Covering a greasy strand ringed by positive charge on the HicA toxin

The problem this site poses is that it wants two kinds of chemistry at once. The target is HicA, an actinobacterial toxin, and the surface in question has a greasy strip along its strands and one helix, with a positively charged loop at one end and lysines scattered around the rest. A binder has to bury the greasy part without wasting the charges, and it has to do so with a small helical scaffold of 77 residues. HicA toxins are the RNA-cutting half of a bacterial toxin-antitoxin pair.

Target, HicA toxin: MTKQKAIIKALRKAAKARNMPFEQAPRKGGNHDIWLLDGKMIVIPRHKEIPELTTASIYKQAAEKLGKDWWK
Starting binder: SKEERDRIFKELRIIIYSTLSKMSLDDAQRVALALIAAAYAVVKNSSSEQIREDGNRFIDLVADIGMRLALEAIRRQ

Here is the predicted structure of the unmutated complex.
């Protein structure tokens, strides 16, 4: 399990290093938080703890903007 | 009715999953994000609580499908 805020922190750090905007799109209700990474939506489950396969899936989806294996 | 809406959303999940699973992961993700963006705009701009509720439910439905397809692609590696 990986904390959701650790995932967000990793994305924010990687986006900053690449001079890309990373901002949360506000959402009332629902089971997912929505973030914008340089115009790409990154959708993250609204849970404190995220399963490891789901975490890997989120990181791989961000790879379009952040590069292959950016989280390693 | 609640029962009819639940049935409709169950059918939508099947149709959307079937359609997106036939595409490359990149294309499926692009389409899923476009659907979410459109639904997000509807929720943000609607004065109807029922439309906002249905739009939010649709966002979560598409998000779940996108995650499922991404997980399936990882398991194939």
């Amino acid at each position: 399990m990986t904390k959701q805020k650790a995932i967000i922190k990793a994305l924010r750090k990687a986006a900053k290093a690449r001079n890309m905007p990373f901002e949360q799109a506000p959402r009332k209700g629902g089971n997912h938080d929505i973030w914008l990474l340089d115009g790409k939506m990154i959708v993250i489950p609204r849970h404190k703890e995220i399963p490891e396969l789901t975490t890997a899936s989120i990181y791989k989806q961000a790879a379009e903007k952040l590069g292959k294996d950016w989280w390693k | 009715s609640k029962e009819e809406r639940d049935r409709i959303f169950k059918e939508l999940r099947i149709i959307i999953y079937s359609t997106l699973s036939k595409m490359s992961l990149d294309d499926a993700q692009r389409v899923a994000l476009a659907l979410i963006a459109a639904a997000y705009a509807v929720v943000k701009n609607s004065s109807s609580e029922q439309i906002r509720e249905d739009g939010n439910r649709f966002i979560d439905l598409v998000a779940d499908i996108g995650m499922r397809l991404a997980l399936e692609a990882i398991r194939r590696q």

All structures here are computed, and every change in binding is a prediction that nobody has measured at the bench.

In the starting model, the binder's helix 2 lays Leu33, Ile36, Ala37 and Tyr40 over the target's Met41, with Tyr40 also reaching Ala25, Pro26 and Ile34. Helix 3 puts Asn56, Ile59 and Asp60 on the target's Arg27 loop, Ala63 and Asp64 by His32, and Met67, Leu71 and Ile74 along the greasy stretch from Pro45 to Lys60. Each mutant below is compared with the incumbent, meaning the best design so far.

Start with Ala37Leu, in the middle of the binder's helix 2. Ala37 is a small side chain resting against the target's Met41. Swapping in Ala37Leu is predicted to leave a much weaker binder of the target, so the incumbent stays. The model gives no dependable placement for the new leucine, so the contacts don't say why.

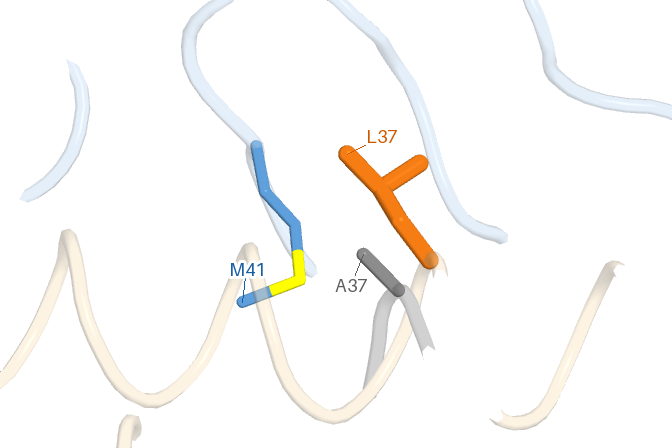
Ala37Leu beside the target's Met41, with the old side chain in gray, the new one in orange and the target in blue. Each close-up shows one of several predicted models, with close polar atoms joined by dashes; the text goes by what most predictions agree on, which may be fewer bonds.

Next is Tyr40Ile, one turn further along helix 2. Tyr40 packs against the target's Ala25, Pro26 and Ile34, and its side chain hydrogen-bonds to the backbone of Pro26. The affinity conferred by Tyr40Ile is predicted to trail the incumbent's by a wide margin, and the swap is dropped. Ile40 keeps Ile34 and picks up Met41, but it loses Ala25 and Pro26. Isoleucine has no polar group in its side chain to replace the lost hydrogen bond, which probably accounts for part of the cost.

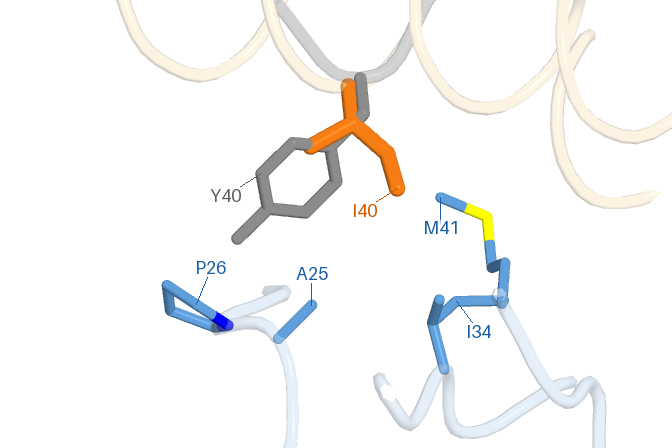
Tyr40Ile with the target's Ala25, Pro26, Ile34 and Met41.

Gln29His sits near the start of helix 2, at the rim, where Gln29 only grazes the target's Gln61. Engineered into the incumbent, this swap is predicted to preserve binding more or less unchanged, so it isn't carried forward. His29 hydrogen-bonds to the target's Lys40 and rests on Gln61. Those extra contacts seem to add little, perhaps because the rim is exposed to water.

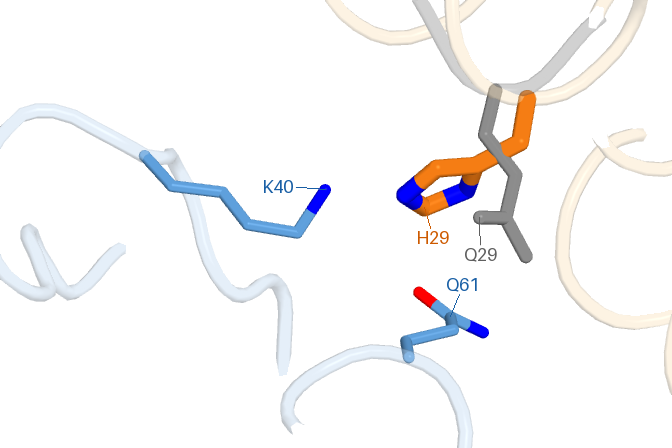
Gln29His with the target's Lys40 and Gln61.

The same position gets Gln29Asn, again replacing a glutamine that has only a marginal contact with Gln61. The interaction made by this mutant is predicted to lose strength against the incumbent, which remains in place. Asn29 has no lasting contact with the target. Its side chain is shorter than glutamine's, so reach is a plausible reason, though the contact being lost was slim to begin with.

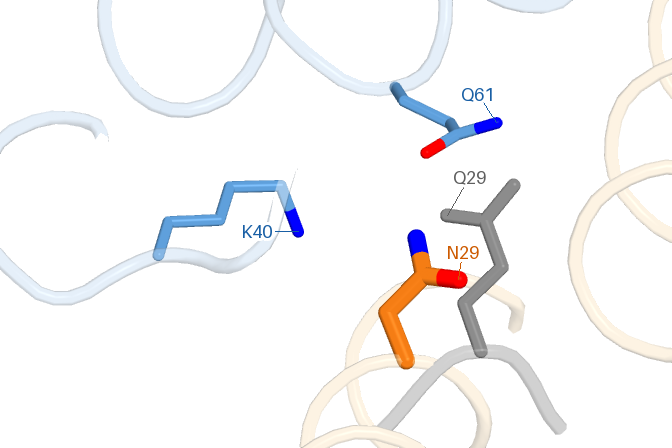
Gln29Asn with the target's Lys40 and Gln61.

Ile59Val moves us to helix 3, where Ile59 lies against the target's Arg27. For this mutant we'd expect binding to be much weaker than the incumbent's, and the isoleucine stays. Val59 still packs on Arg27, so the list of contacts doesn't explain such a large predicted loss. Valine is smaller by one carbon, and a less well filled space is a reasonable guess, no more.

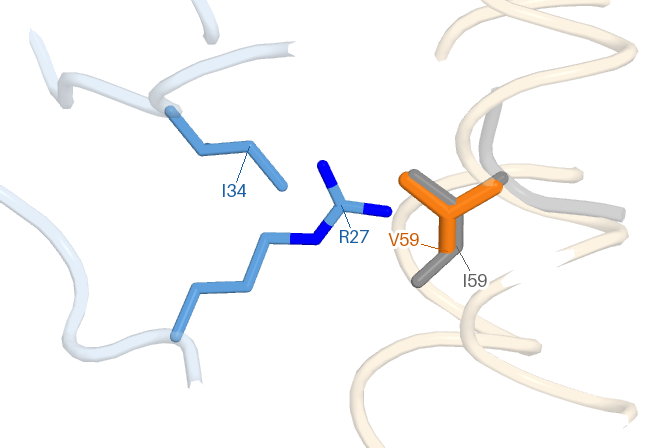
Ile59Val with the target's Arg27 and Ile34.

Ile74Leu is near the end of helix 3, where Ile74 covers the target's Ala56, Ser57 and Lys60. Given this swap, predicted binding rises, by a clear but not dramatic step, and the mutant becomes the incumbent. Leu74 keeps Lys60 and now packs on Leu53, while the contacts with Ala56 and Ser57 drop out. Trading them for a larger greasy partner may be what helps.

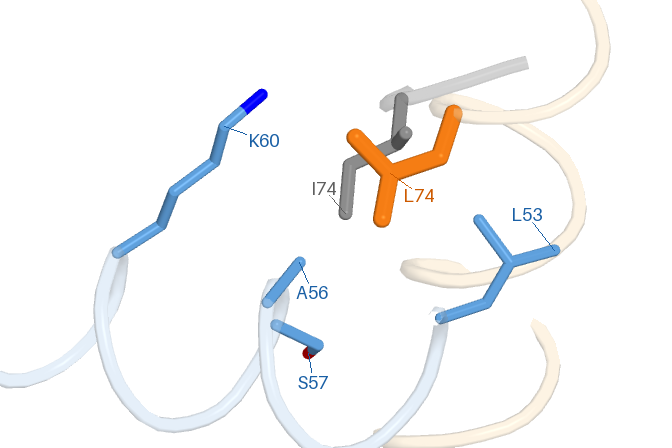
Ile74Leu with the target's Leu53, Ala56, Ser57 and Lys60.

With Leu74 in place, Met67Phe changes a residue two turns back on helix 3. Met67 packs on the target's Pro45 and Thr54. Swapping in Met67Phe is predicted to leave a far stronger binder of the target, and it is carried forward. Phe67 holds both old contacts and adds His32, Val43 and Ile58. A broad aromatic ring suits a mostly greasy pocket like this, and the wider coverage is the likely reason.

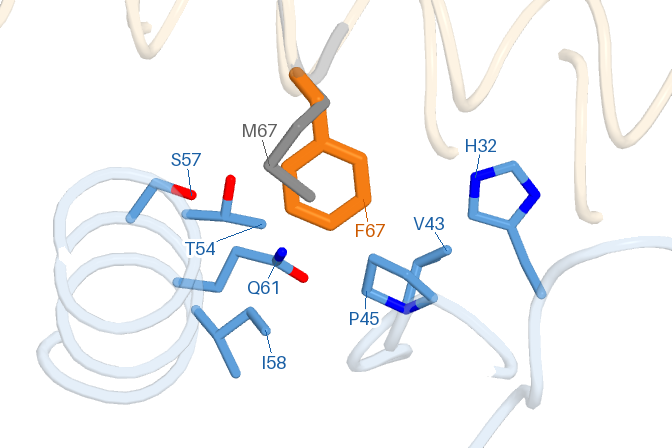
Met67Phe with the target's His32, Val43, Pro45, Thr54, Ser57, Ile58 and Gln61.

Arg52Lys is at the beginning of helix 3, where Arg52 has no lasting contact with the target. The affinity conferred by this swap is predicted to be about equal to the incumbent's, so nothing changes hands. Lys52 doesn't settle on the target either, and the positive charge is kept, so a flat result is unsurprising.

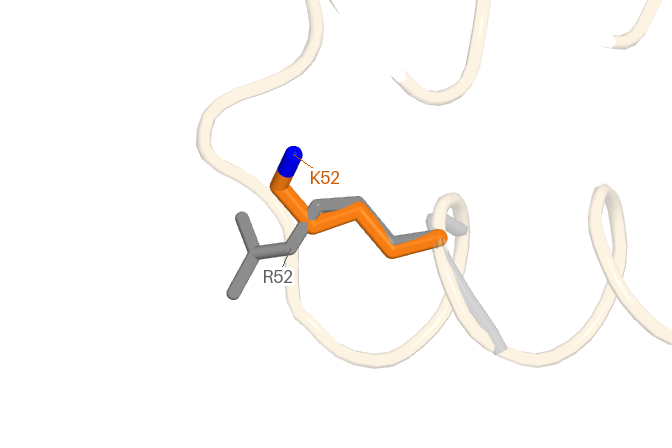
Arg52Lys, with no target residue close enough to be drawn.

Back on helix 2, Ala37Lys puts a long charged side chain where Ala37 packs on the target's Met41. Engineered into the incumbent, it is predicted to loosen binding badly, and it is rejected. Lys37 makes only a glancing contact with Met41. Nearby, the binder's Tyr40 loses Pro26 and Ile34, and Ile59 loses Arg27. A positive charge facing a greasy methionine is a poor match, which probably contributes.

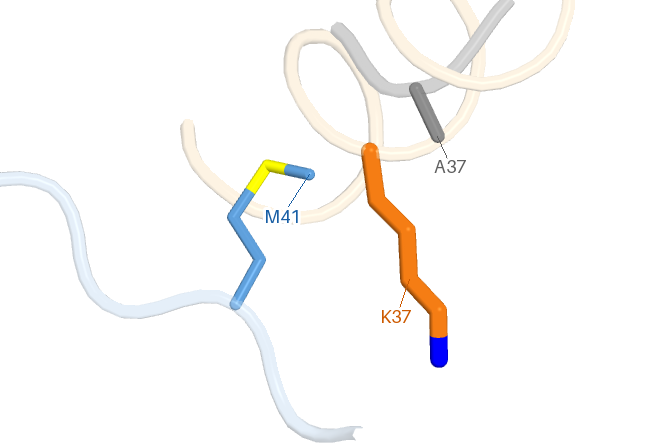
Ala37Lys with the target's Met41.

Asp64Leu removes an acid from helix 3, one that hydrogen-bonds to the target's His32. The interaction made by this mutant is predicted to lose a great deal of strength against the incumbent, so Asp64 stays. Leu64 just brushes His32. Leucine can't form a hydrogen bond through its side chain, and that loss is the simplest explanation.

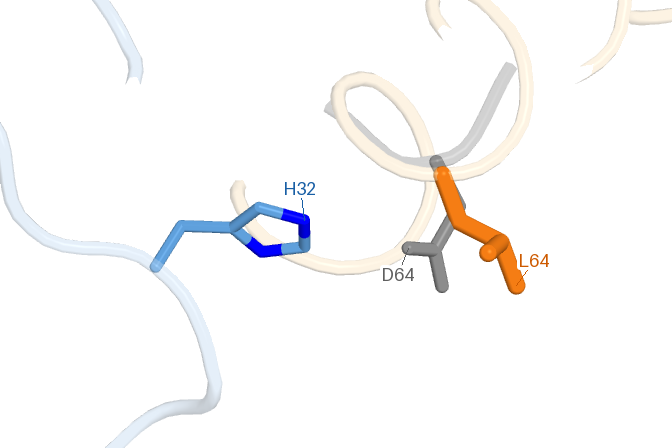
Asp64Leu with the target's His32.

Ile59Gln returns to the residue that packs on the target's Arg27. For this mutant we'd expect binding to be far weaker than the incumbent's, and it goes no further. Gln59 does hydrogen-bond to Arg27, and Gln29, Leu33 and Ile36 gain contacts elsewhere. Against that, Tyr40 loses Pro26, while Asp64 and Phe67 both lose His32. It seems a polar side chain here doesn't make up for the greasy one, even with a new hydrogen bond.

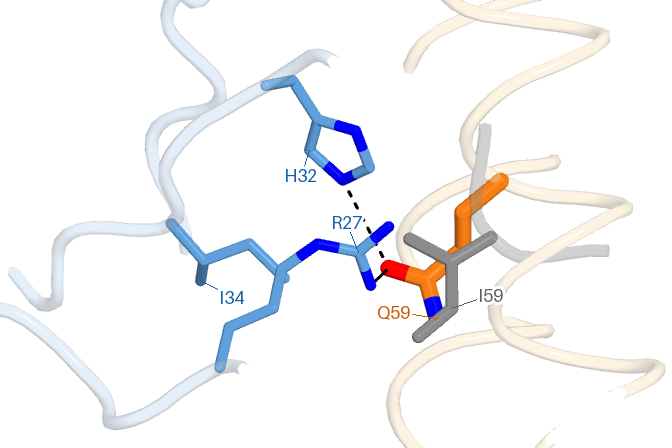
Ile59Gln with the target's Arg27, His32 and Ile34.

Three swaps then come together: Leu33Phe + Phe67Tyr + Leu71Tyr. In the incumbent, Leu33 skims the target's Lys40, Met41 and Val43, Phe67 fills the pocket described above, and Leu71 packs on Leu53. Given all three, predicted binding drops a long way, and the incumbent survives. Tyr67 gains hydrogen bonds to Gln61 and to the backbone of Val43 but no longer touches His32. Phe33 still only skims the surface, Tyr71 stays on Leu53, and Asp60 loses its packing on His32. The blame can't be assigned to any one swap.

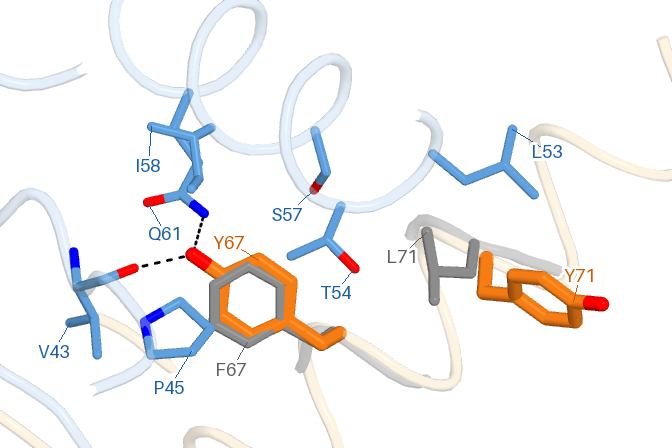
Phe67Tyr and Leu71Tyr with the target's Val43, Pro45, Leu53, Thr54, Ser57, Ile58 and Gln61.

Tyr40His tests another ring where Tyr40 packs on the target's Ala25, Pro26 and Ile34 and hydrogen-bonds to the backbone of Pro26. Swapping it in is predicted to leave a much weaker binder of the target, so tyrosine is retained. His40 keeps only Ile34. The smaller ring probably covers too little, and as with isoleucine, the link to Pro26 is gone.

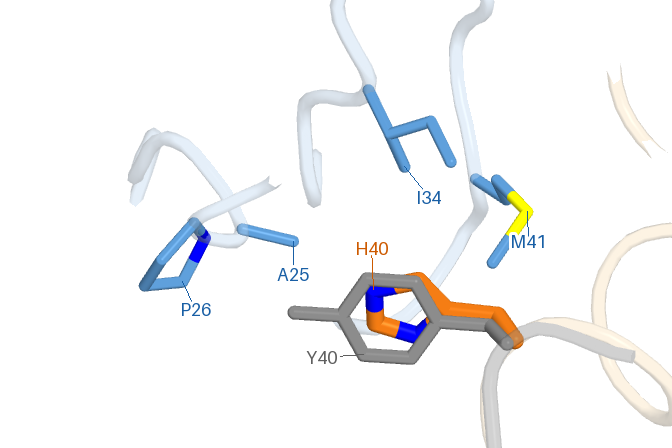
Tyr40His with the target's Ala25, Pro26, Ile34 and Met41.

Another triple follows: Leu25Ile + Phe58Leu + Leu71Ile. Leu25 and Phe58 have no lasting contact with the target, while Leu71 packs on Leu53. The affinity conferred by the set is predicted to exceed the incumbent's by a clear margin, and all three are carried forward. Ile71 keeps Leu53 and adds Thr54, whereas residues 25 and 58 still don't touch the target. The added contact may help, but the three are never separated.

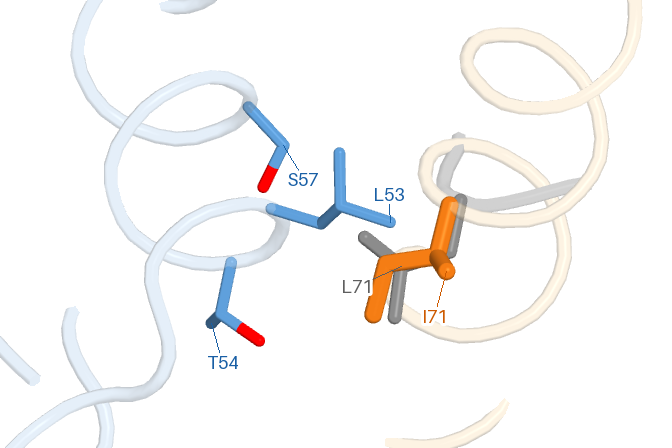
Leu71Ile with the target's Leu53, Thr54 and Ser57.

Ala37Val + Ile59Val + Arg75Lys comes next, replacing residues that pack on the target's Met41, Arg27 and Leu53 respectively. Engineered into the incumbent, the set is predicted to preserve binding at about the same level, so it isn't adopted. All three new residues keep those partners, while Ile36 trades Met41 for Val43 and Tyr40 gains Met41. Ile59Val alone looked costly in an earlier background, and the contacts don't show what offsets it here.

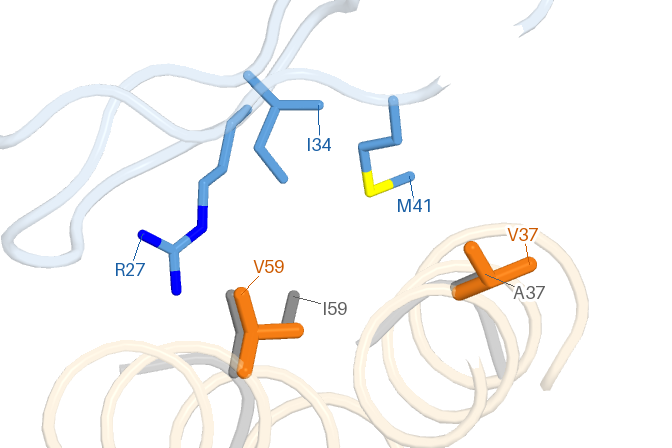
Ala37Val and Ile59Val with the target's Arg27, Ile34 and Met41.

Ala37Met puts a long, flexible, greasy side chain over the target's Met41, where Ala37 already packs. The interaction made by this mutant is predicted to keep roughly the incumbent's strength, and the alanine stays. Met37 packs on Met41, Tyr40 gains that residue and Ile36 loses it. The contacts look like a reshuffle more than a gain, which fits a level result.

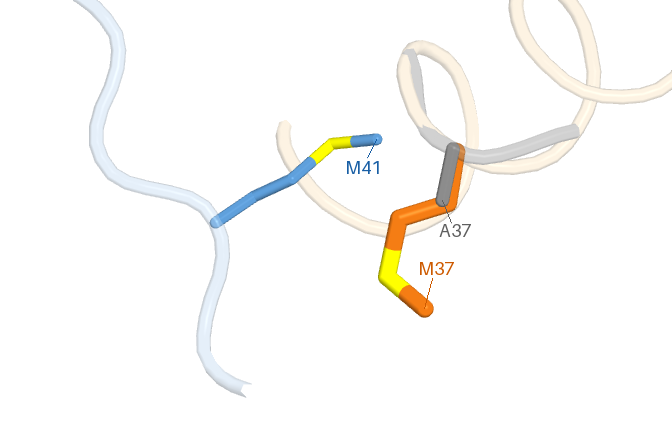
Ala37Met with the target's Met41.

The overall best is therefore the design carrying Leu25Ile, Phe58Leu, Met67Phe, Leu71Ile and Ile74Leu, predicted to bind far more strongly than the start.

Best design: SKEERDRIFKELRIIIYSTLSKMSIDDAQRVALALIAAAYAVVKNSSSEQIREDGNRLIDLVADIGFRLAIEALRRQ

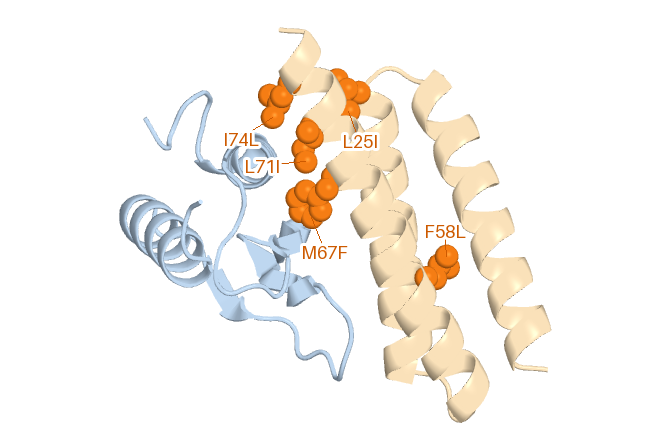
The whole complex, with the target in pale blue, the binder in pale orange and the side chains that differ from the start as orange spheres.

So what does this target want? Above all, the predictions favor a large aromatic at binder position 67, filling the pocket formed by the target's His32, Val43, Pro45, Thr54 and Ile58. Phenylalanine is the safe choice; tyrosine was only seen in a losing triple. Around it, they favor leucine at 74 and a greasy residue at 71, with isoleucine promising but not proven on its own.

At the charged end, keep Tyr40 for Pro26 and its neighbors, and Ile59 against Arg27. Glutamine at 59 looks poor, and valine is doubtful: costly alone, level in company. Keep Asp64 for His32. Asp60, which forms a salt bridge with Arg27, and Asn56, which hydrogen-bonds to the same loop, are untested but look worth keeping.

Over Met41, position 37 favors alanine. Methionine is tolerated, valine is tolerated in combination, and lysine and leucine are best avoided; since methionine is also large, size alone doesn't explain the leucine result. At the rim, position 29 accepts glutamine or histidine but not the shorter asparagine. In general, avoid giving up a greasy contact or an acid's hydrogen bond in the core of this interface, because a new polar contact nearby isn't predicted to pay it back reliably.